Our target is a pentapeptide repeat-containing protein from Alphaproteobacteria.

The target's sequence: MTTNEMDRILQQHGEWLHSGNGGARAILIDADLRGLDLRAADLRNADLRGANLSDTDLSSANLSGANLSQANLYGSNLESALLTEADLSEADLRRANLSGTDLSHVEAWRANLKGSRVDPADLHTLLGCEMP

The starting minibinder's sequence: SESNLSDEEKEEVLEELEDIFEKYAGKEAEYKDEIADKFADIAKKYKVSKEHMEILIYKALNRAERIKGLKFDQKDVDAAVALALKKIAEAESN

Co-folded model of the target and the binder:
């Protein structure tokens, strides 16, 4: 996916978040997003299932409520991102930087966190998340 | 934001939303208006803001797809959500 294509998707998504009548929610299932600059992107409620976000800079992005299940986040930078209510189940988070990330109420069942950087306070949420 | 819901109330909301998704799986386009009414009724019952309700609806959708193995047409869901949020915003003005 090119930068121009992603910029168009994010513009449509922003319109959708603000009005609900314009734009379209970002639906990026299985998308190849490697190499894109997504710093501070507003991706609330986006569908990113199975997306390839490896080595992507998502620092300070708002991913609250996003579906990132089975996403490839290997080596990604999520520093200071908002992941409140996000679904990270079965995501590949190996070597990801999750420092300063808001992980409140995430779903993280079977997420792979080997080698990731996680604030110690968040380990309980990521590794011991109880299924409702 | 983190809002007025207790953790228990939030789980009750999510359970009710998941039940709606389960009931209408595969039928979301046909029952768009009824689904939207049910979402709005939940927001009214628990006094959930439009913005918070949007997050909770998509969280319930994610759970329904992941935990229950249900599949939904995302654009059809989005249409029902848009109608629900419009109804919620109108109720907040009253």

Every structure and binding effect I describe is a computer prediction, not a measurement.

We begin with the binder carrying Asp78Thr, which is predicted to bind far more weakly than the starting design, our first reference. Asp78, on the binder's fourth helix, rests against the target's Arg25 and forms a salt bridge with it. With threonine, no reliable bound arrangement emerges. Presumably this small, branched, neutral side chain cannot reproduce the way aspartate meets the arginine.

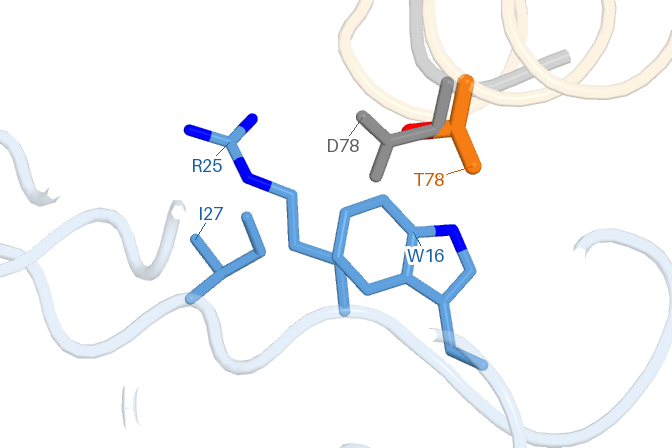
Asp78Thr near the target's Trp16, Arg25 and Ile27, with the old side chain gray, the new one orange and target residues blue. The close-ups each come from a single predicted structure, whose polar contacts are dashed; the text follows the consensus of the predictions, so the two can differ.

After Arg63Asn, the binder is expected to lose affinity relative to the reference. Arg63, on the third helix, pairs with the target's Glu107, whereas the shorter, uncharged asparagine finds no lasting partner. The binder's Lys59 also loses its salt bridge to Glu107, and both it and Lys10 lose hydrogen bonds to the target's His105. So Arg63 may help steady its neighbors too.

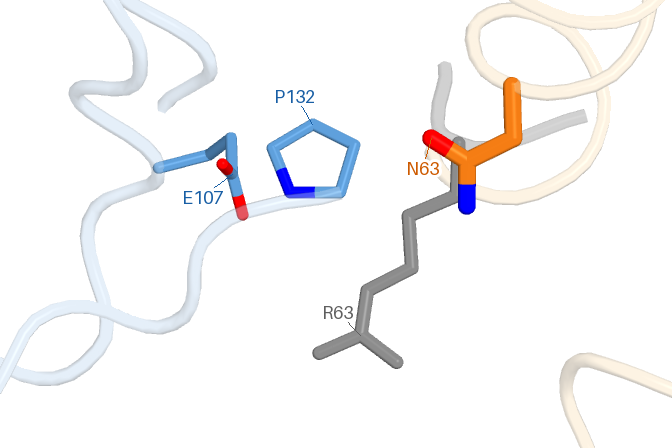
Arg63Asn with the target's Glu107 and Pro132.

With Glu65Lys, the modelled complex is likely much looser than the reference. Glu65, also on the third helix, makes a salt bridge with the target's Arg49. Lysine reverses the charge, and the binder no longer settles into a dependable position. My reading is that putting one positive group against another turns attraction into repulsion.

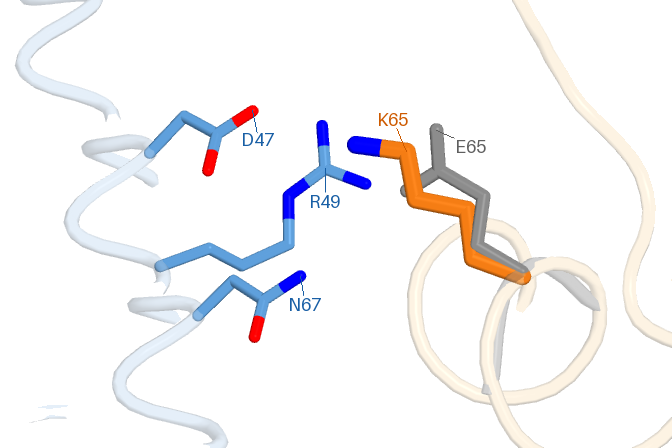
Glu65Lys, overlaid on the reference pose, with the target's Asp47, Arg49 and Asn67.

I'd call Tyr58Glu a heavy loser for predicted binding. Tyr58 extends from the third helix to lie against the target's Trp16, Arg25 and Asn45. The glutamate variant gives no trustworthy complex. A broad aromatic ring can cover these side chains together, which a small charged group probably cannot do.

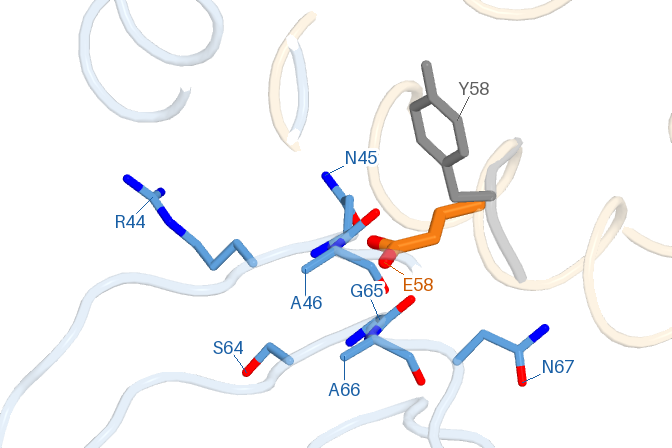
Tyr58Glu, overlaid on the reference pose, with target residues including Arg44, Asn45, Gly65 and Asn67.

Now take the binder carrying Arg66Tyr, which falls far short of the reference in predicted binding. Arg66, on the third helix, forms salt bridges with the target's Asp87 and Glu107 and a hydrogen bond with Ser89. With tyrosine, the placement of the binder becomes uncertain. This acidic patch seems to need a positive charge that tyrosine cannot supply.

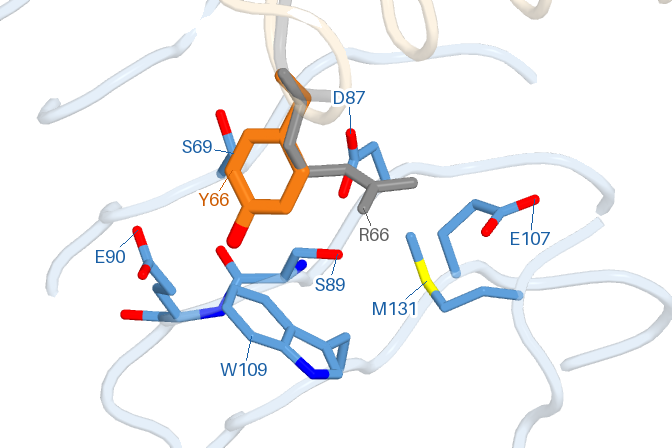
Arg66Tyr, overlaid on the reference pose, with target residues including Asp87, Ser89 and Glu107.

After Asp78Gln, the binder shows a large drop in computed affinity. Glutamine can form hydrogen bonds, but it is longer than aspartate and has no charge for a salt bridge with the target's Arg25. Again there is no convincing bound structure, which suggests that polarity alone is not enough here.

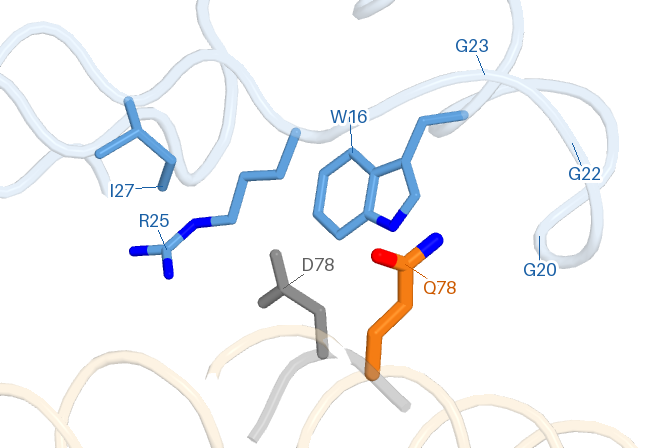
Asp78Gln with target residues including Trp16, Arg25 and Ile27.

The complex bearing Glu54Arg and Arg66Ala together is predicted to be looser than the reference. Glu54, on the third helix, only grazes the target's Trp16 and Asn45, while alanine at 66 removes the group that engages Asp87, Ser89 and Glu107. The variant has no well-defined pose. I suspect the missing Arg66, but this step cannot separate the mutations.

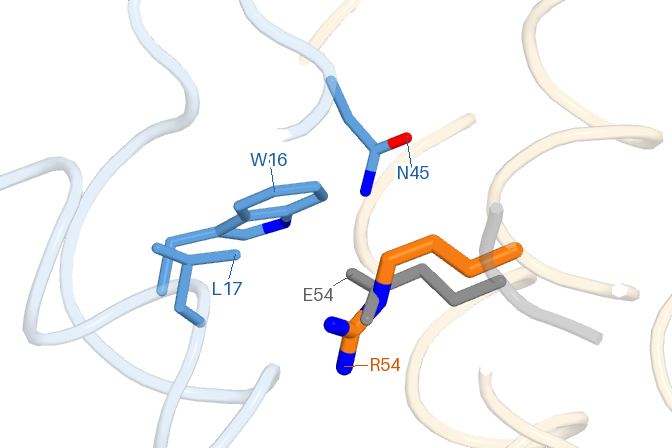
Glu54Arg with the target's Trp16, Leu17 and Asn45.

I'd call Asp78Glu a loser for predicted binding, by a wide margin. Glutamate keeps the negative charge that pairs with the target's Arg25 and adds just one methylene group, yet it yields no reliable complex. I infer that the reach of the side chain matters here, beyond its charge.

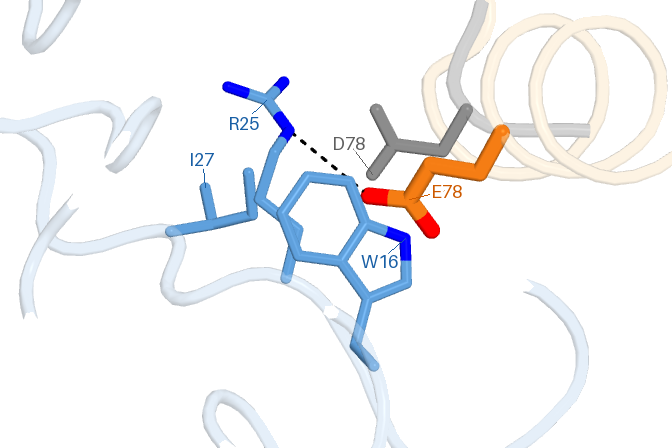
Asp78Glu with the target's Trp16, Arg25 and Ile27.

Next is the binder carrying Glu54Gln, which is predicted to outperform the reference. Where glutamate only brushes the target's Trp16 and Asn45, glutamine settles against Trp16. The two are almost the same size, so the benefit plausibly comes from removing a negative charge, which is costly to shield from water beside an aromatic ring. This design becomes the reference.

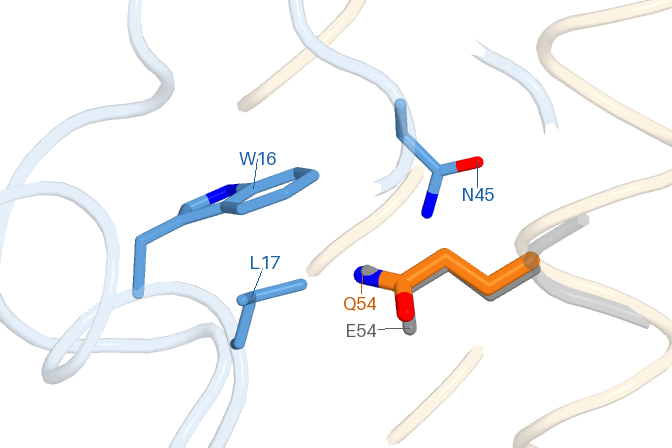
Glu54Gln with the target's Trp16, Leu17 and Asn45.

After Lys10Ile and Ala91Asp, the binder is expected to be about level with the reference in affinity. Lys10, on the first helix, has a salt bridge to the target's Glu85 and a hydrogen bond to His105; isoleucine hardly reaches either. Position 91, on the fourth helix, makes no lasting contact before or after. The binder's Asp7 picks up a hydrogen bond to His105, which may compensate. Neither mutation is kept.

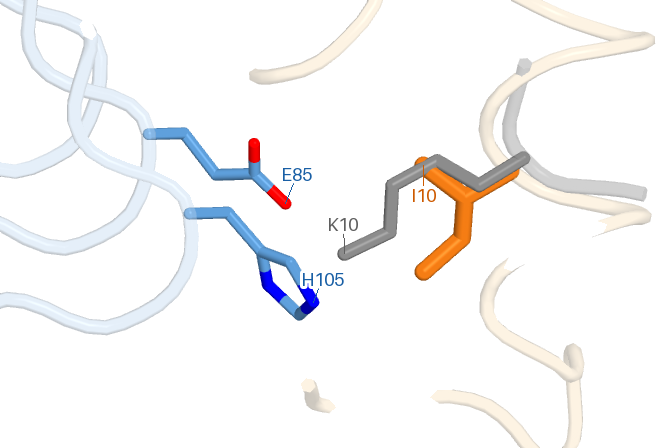
Lys10Ile with the target's Glu85 and His105.

With Asp7Phe and Glu65Leu, the modelled complex is likely about as tight as the reference. Position 7, on the first helix, loses its faint contact with the target's His105. Leucine at 65 lies against Arg49 in place of the salt bridge. Elsewhere, the binder's Asn62 and Gln74 gain hydrogen bonds to the target's Gly65 backbone and Asp47, respectively, while Arg66 and Gln74 lose some packing. It appears that an uncharged residue can be accommodated at 65, but we keep the reference.

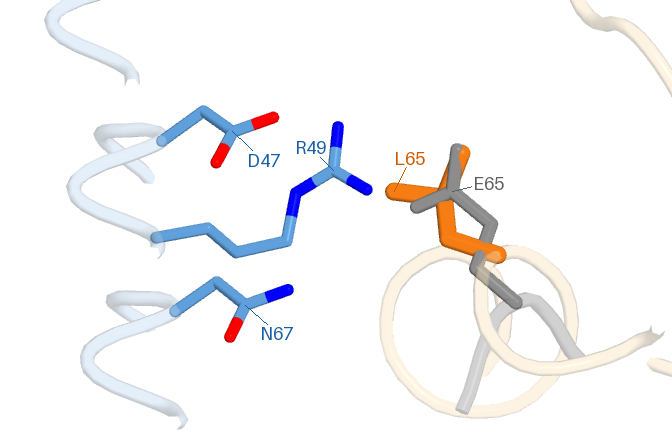
Glu65Leu with the target's Asp47, Arg49 and Asn67.

I'd call Asn62Tyr a big loser for predicted binding. Asn62, on the third helix, nestles against the target's Asn67 and hydrogen-bonds to it. Tyrosine reaches further, hydrogen-bonding to Arg25 and the Asn45 backbone and touching Asp47 and Asn67. That sounds attractive, but the binder's Lys59 loses its packing on Glu85, and Arg66 its packing on Asp87 and Ser89. The bulky ring may be nudging the helix away from the acidic patch.

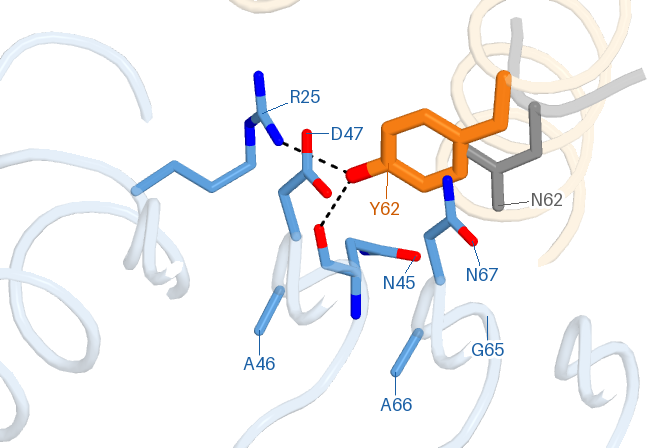
Asn62Tyr with target residues including Arg25, Asn45, Asp47 and Asn67.

Consider the binder carrying Gln54Arg, which roughly matches the reference in predicted binding. Arginine keeps the contact with the target's Trp16, extends to Leu17 and Asn45, and hydrogen-bonds to the Leu17 backbone. It also comes close to the target's Arg44, where repulsion may cancel those gains. Gln54 stays. Since arginine is tolerated here, Arg66Ala looks like the cause of the earlier loss when the two were combined.

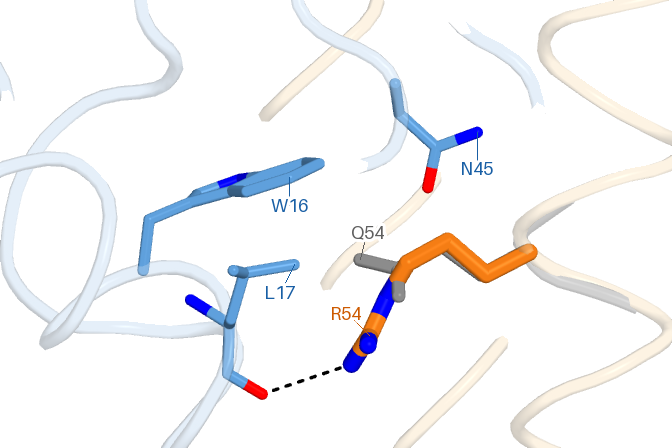
Gln54Arg with the target's Trp16, Leu17 and Asn45.

After Tyr58Arg and Gln74Phe, the binder is expected to lose a great deal of affinity. The first mutation replaces the ring lying against the target's Trp16, Arg25 and Asn45 with a positive side chain. The second, on the fourth helix, removes a glutamine that hydrogen-bonds to Arg25 and touches Ile27. No dependable pose results. Either could be responsible, though the outcome fits the earlier sensitivity of Tyr58.

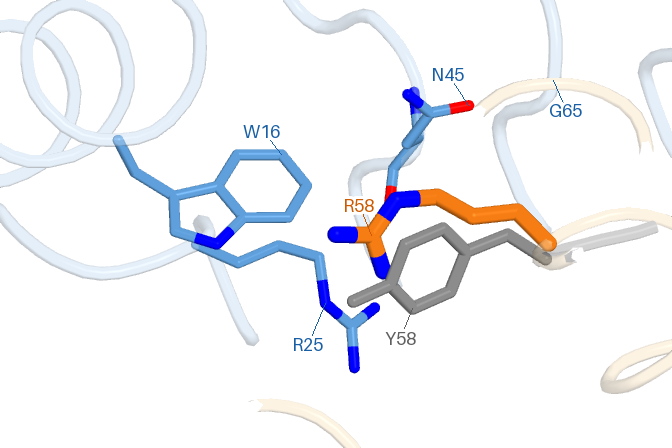
Tyr58Arg, overlaid on the reference pose, with the target's Trp16, Arg25, Asn45 and Gly65.

With Lys10Arg, the modelled complex is likely tighter than the reference. Arginine preserves the salt bridge to the target's Glu85 and lies against His105, where lysine made a hydrogen bond. Its flat guanidinium group may be better suited to meeting a carboxylate and a histidine ring at once. We carry Arg10 forward with Gln54 as the new reference.

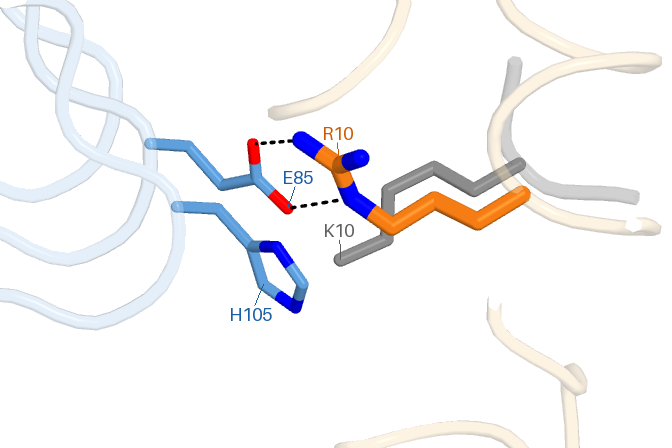
Lys10Arg with the target's Glu85 and His105.

I'd call Gln74Gly neutral for predicted binding. Removing the side chain gives up the hydrogen bond to the target's Arg25 and the packing on Ile27, leaving only a glancing contact with Arg25. The contacts don't explain why this costs so little, but Gln74 seems dispensable in a way that nearby Asp78 is not. The reference is unchanged.

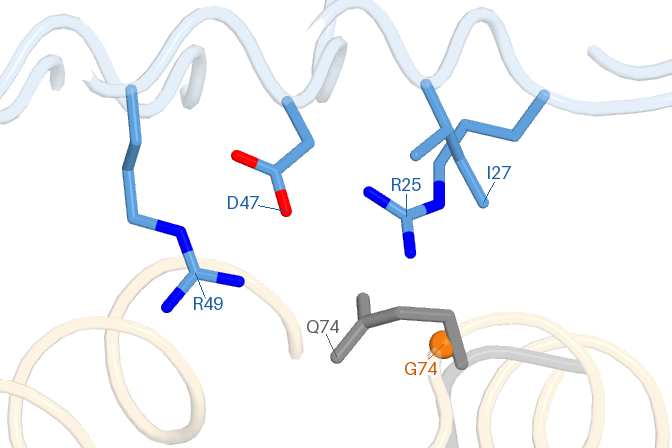
Gln74Gly with the target's Arg25, Ile27, Asp47 and Arg49.

Now for the binder carrying Glu65Tyr and Ala82Asn, which is predicted to outperform the reference. Tyrosine rests on the target's Arg49 in place of the salt bridge, and aromatic rings often pair well with arginine. On the fourth helix, Ala82 scarcely meets the target's Gly20, whereas asparagine fits against it and hydrogen-bonds to its backbone and to Trp16. The binder's Gln74 also gains a hydrogen bond to Asp47. I can't divide the credit between the mutations, and both enter the reference.

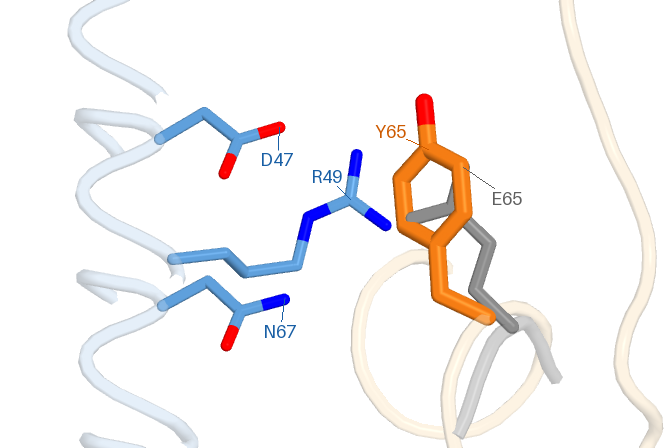
Glu65Tyr with the target's Asp47, Arg49 and Asn67.

After Leu56Ala and Asp78Glu, the binder shows a steep fall in computed affinity. Position 56, on the third helix, loses its slight contact with the target's Glu85. Glu78 does form a salt bridge with Arg25, but without aspartate's close packing. The binder's Lys59 and Asn62 lose hydrogen bonds to the target's backbone, and Arg66 loses packing on Asp87, although Gln54 regains packing on Trp16. Asp78Glu fared very poorly alone, so it is the likelier cause, with the role of Leu56Ala unresolved.

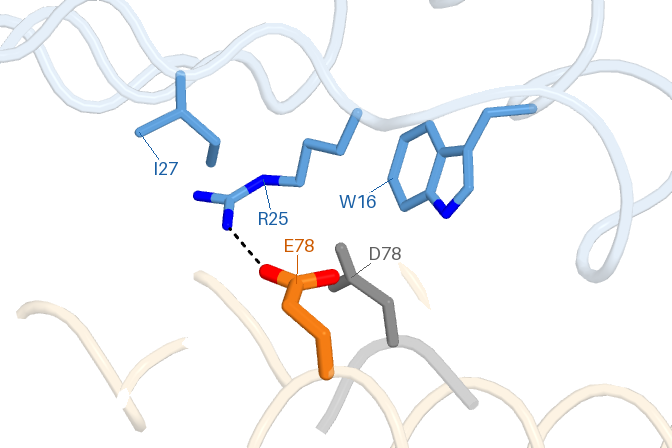
Asp78Glu with the target's Trp16, Arg25 and Ile27.

The complex bearing Leu61Pro and Arg66Asp is predicted to be far looser than the reference. Leu61 only skims the target's Arg25, but proline there could distort the third helix. Aspartate at 66 offers a negative charge to the target's Asp87 and Glu107, where arginine made salt bridges. No credible bound arrangement appears, and either mutation might account for that.

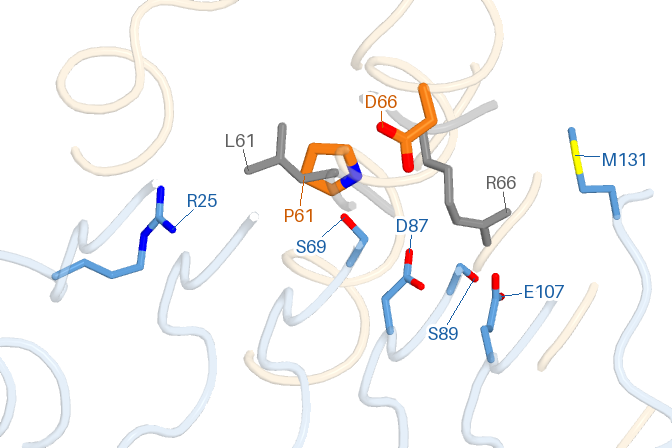
Arg66Asp and Leu61Pro, overlaid on the reference pose, with target residues including Arg25, Asp87, Ser89 and Glu107.

The best design, then, carries Lys10Arg, Glu54Gln, Glu65Tyr and Ala82Asn. It is predicted to bind far better than the starting design, and its interface is modelled with confidence.

Its sequence is: SESNLSDEEREEVLEELEDIFEKYAGKEAEYKDEIADKFADIAKKYKVSKEHMQILIYKALNRAYRIKGLKFDQKDVDAAVNLALKKIAEAESN

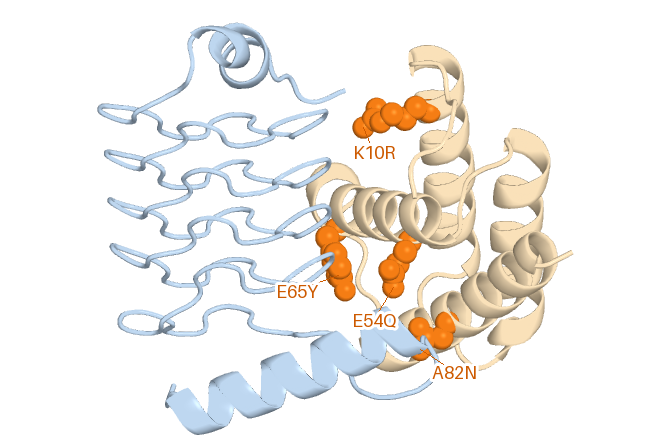
The whole final complex, with the target pale blue, the binder pale orange and the side chains that differ from the start as orange spheres.

So what does this target want? Along its acidic patch of Glu85, Asp87 and Glu107, the predictions favor long, positive side chains: arginine at binder positions 63 and 66, and arginine over lysine at 10. The binder's Lys59 and Ile55 also engage this patch, though neither was varied. Around the target's Arg25, the predictions favor an aromatic ring at binder position 58 and specifically aspartate at 78. Between these regions, a compact asparagine at 62 suits the target's Asn67.

At the edges there is more freedom. Binder position 54, beside the target's Trp16, does better with glutamine or arginine than with glutamate. Tyrosine at 65, against the target's Arg49, and asparagine at 82, by Trp16 and Gly20, are favored as a pair. Position 74 can do without its side chain.

The predictions argue against lysine facing Arg49, giving up the positive charge at 63 or 66, replacing the ring at 58 with a charged group, and lengthening Asp78 even slightly. They also argue against bulk at 62, where new contacts come at the expense of the packing along the acidic patch.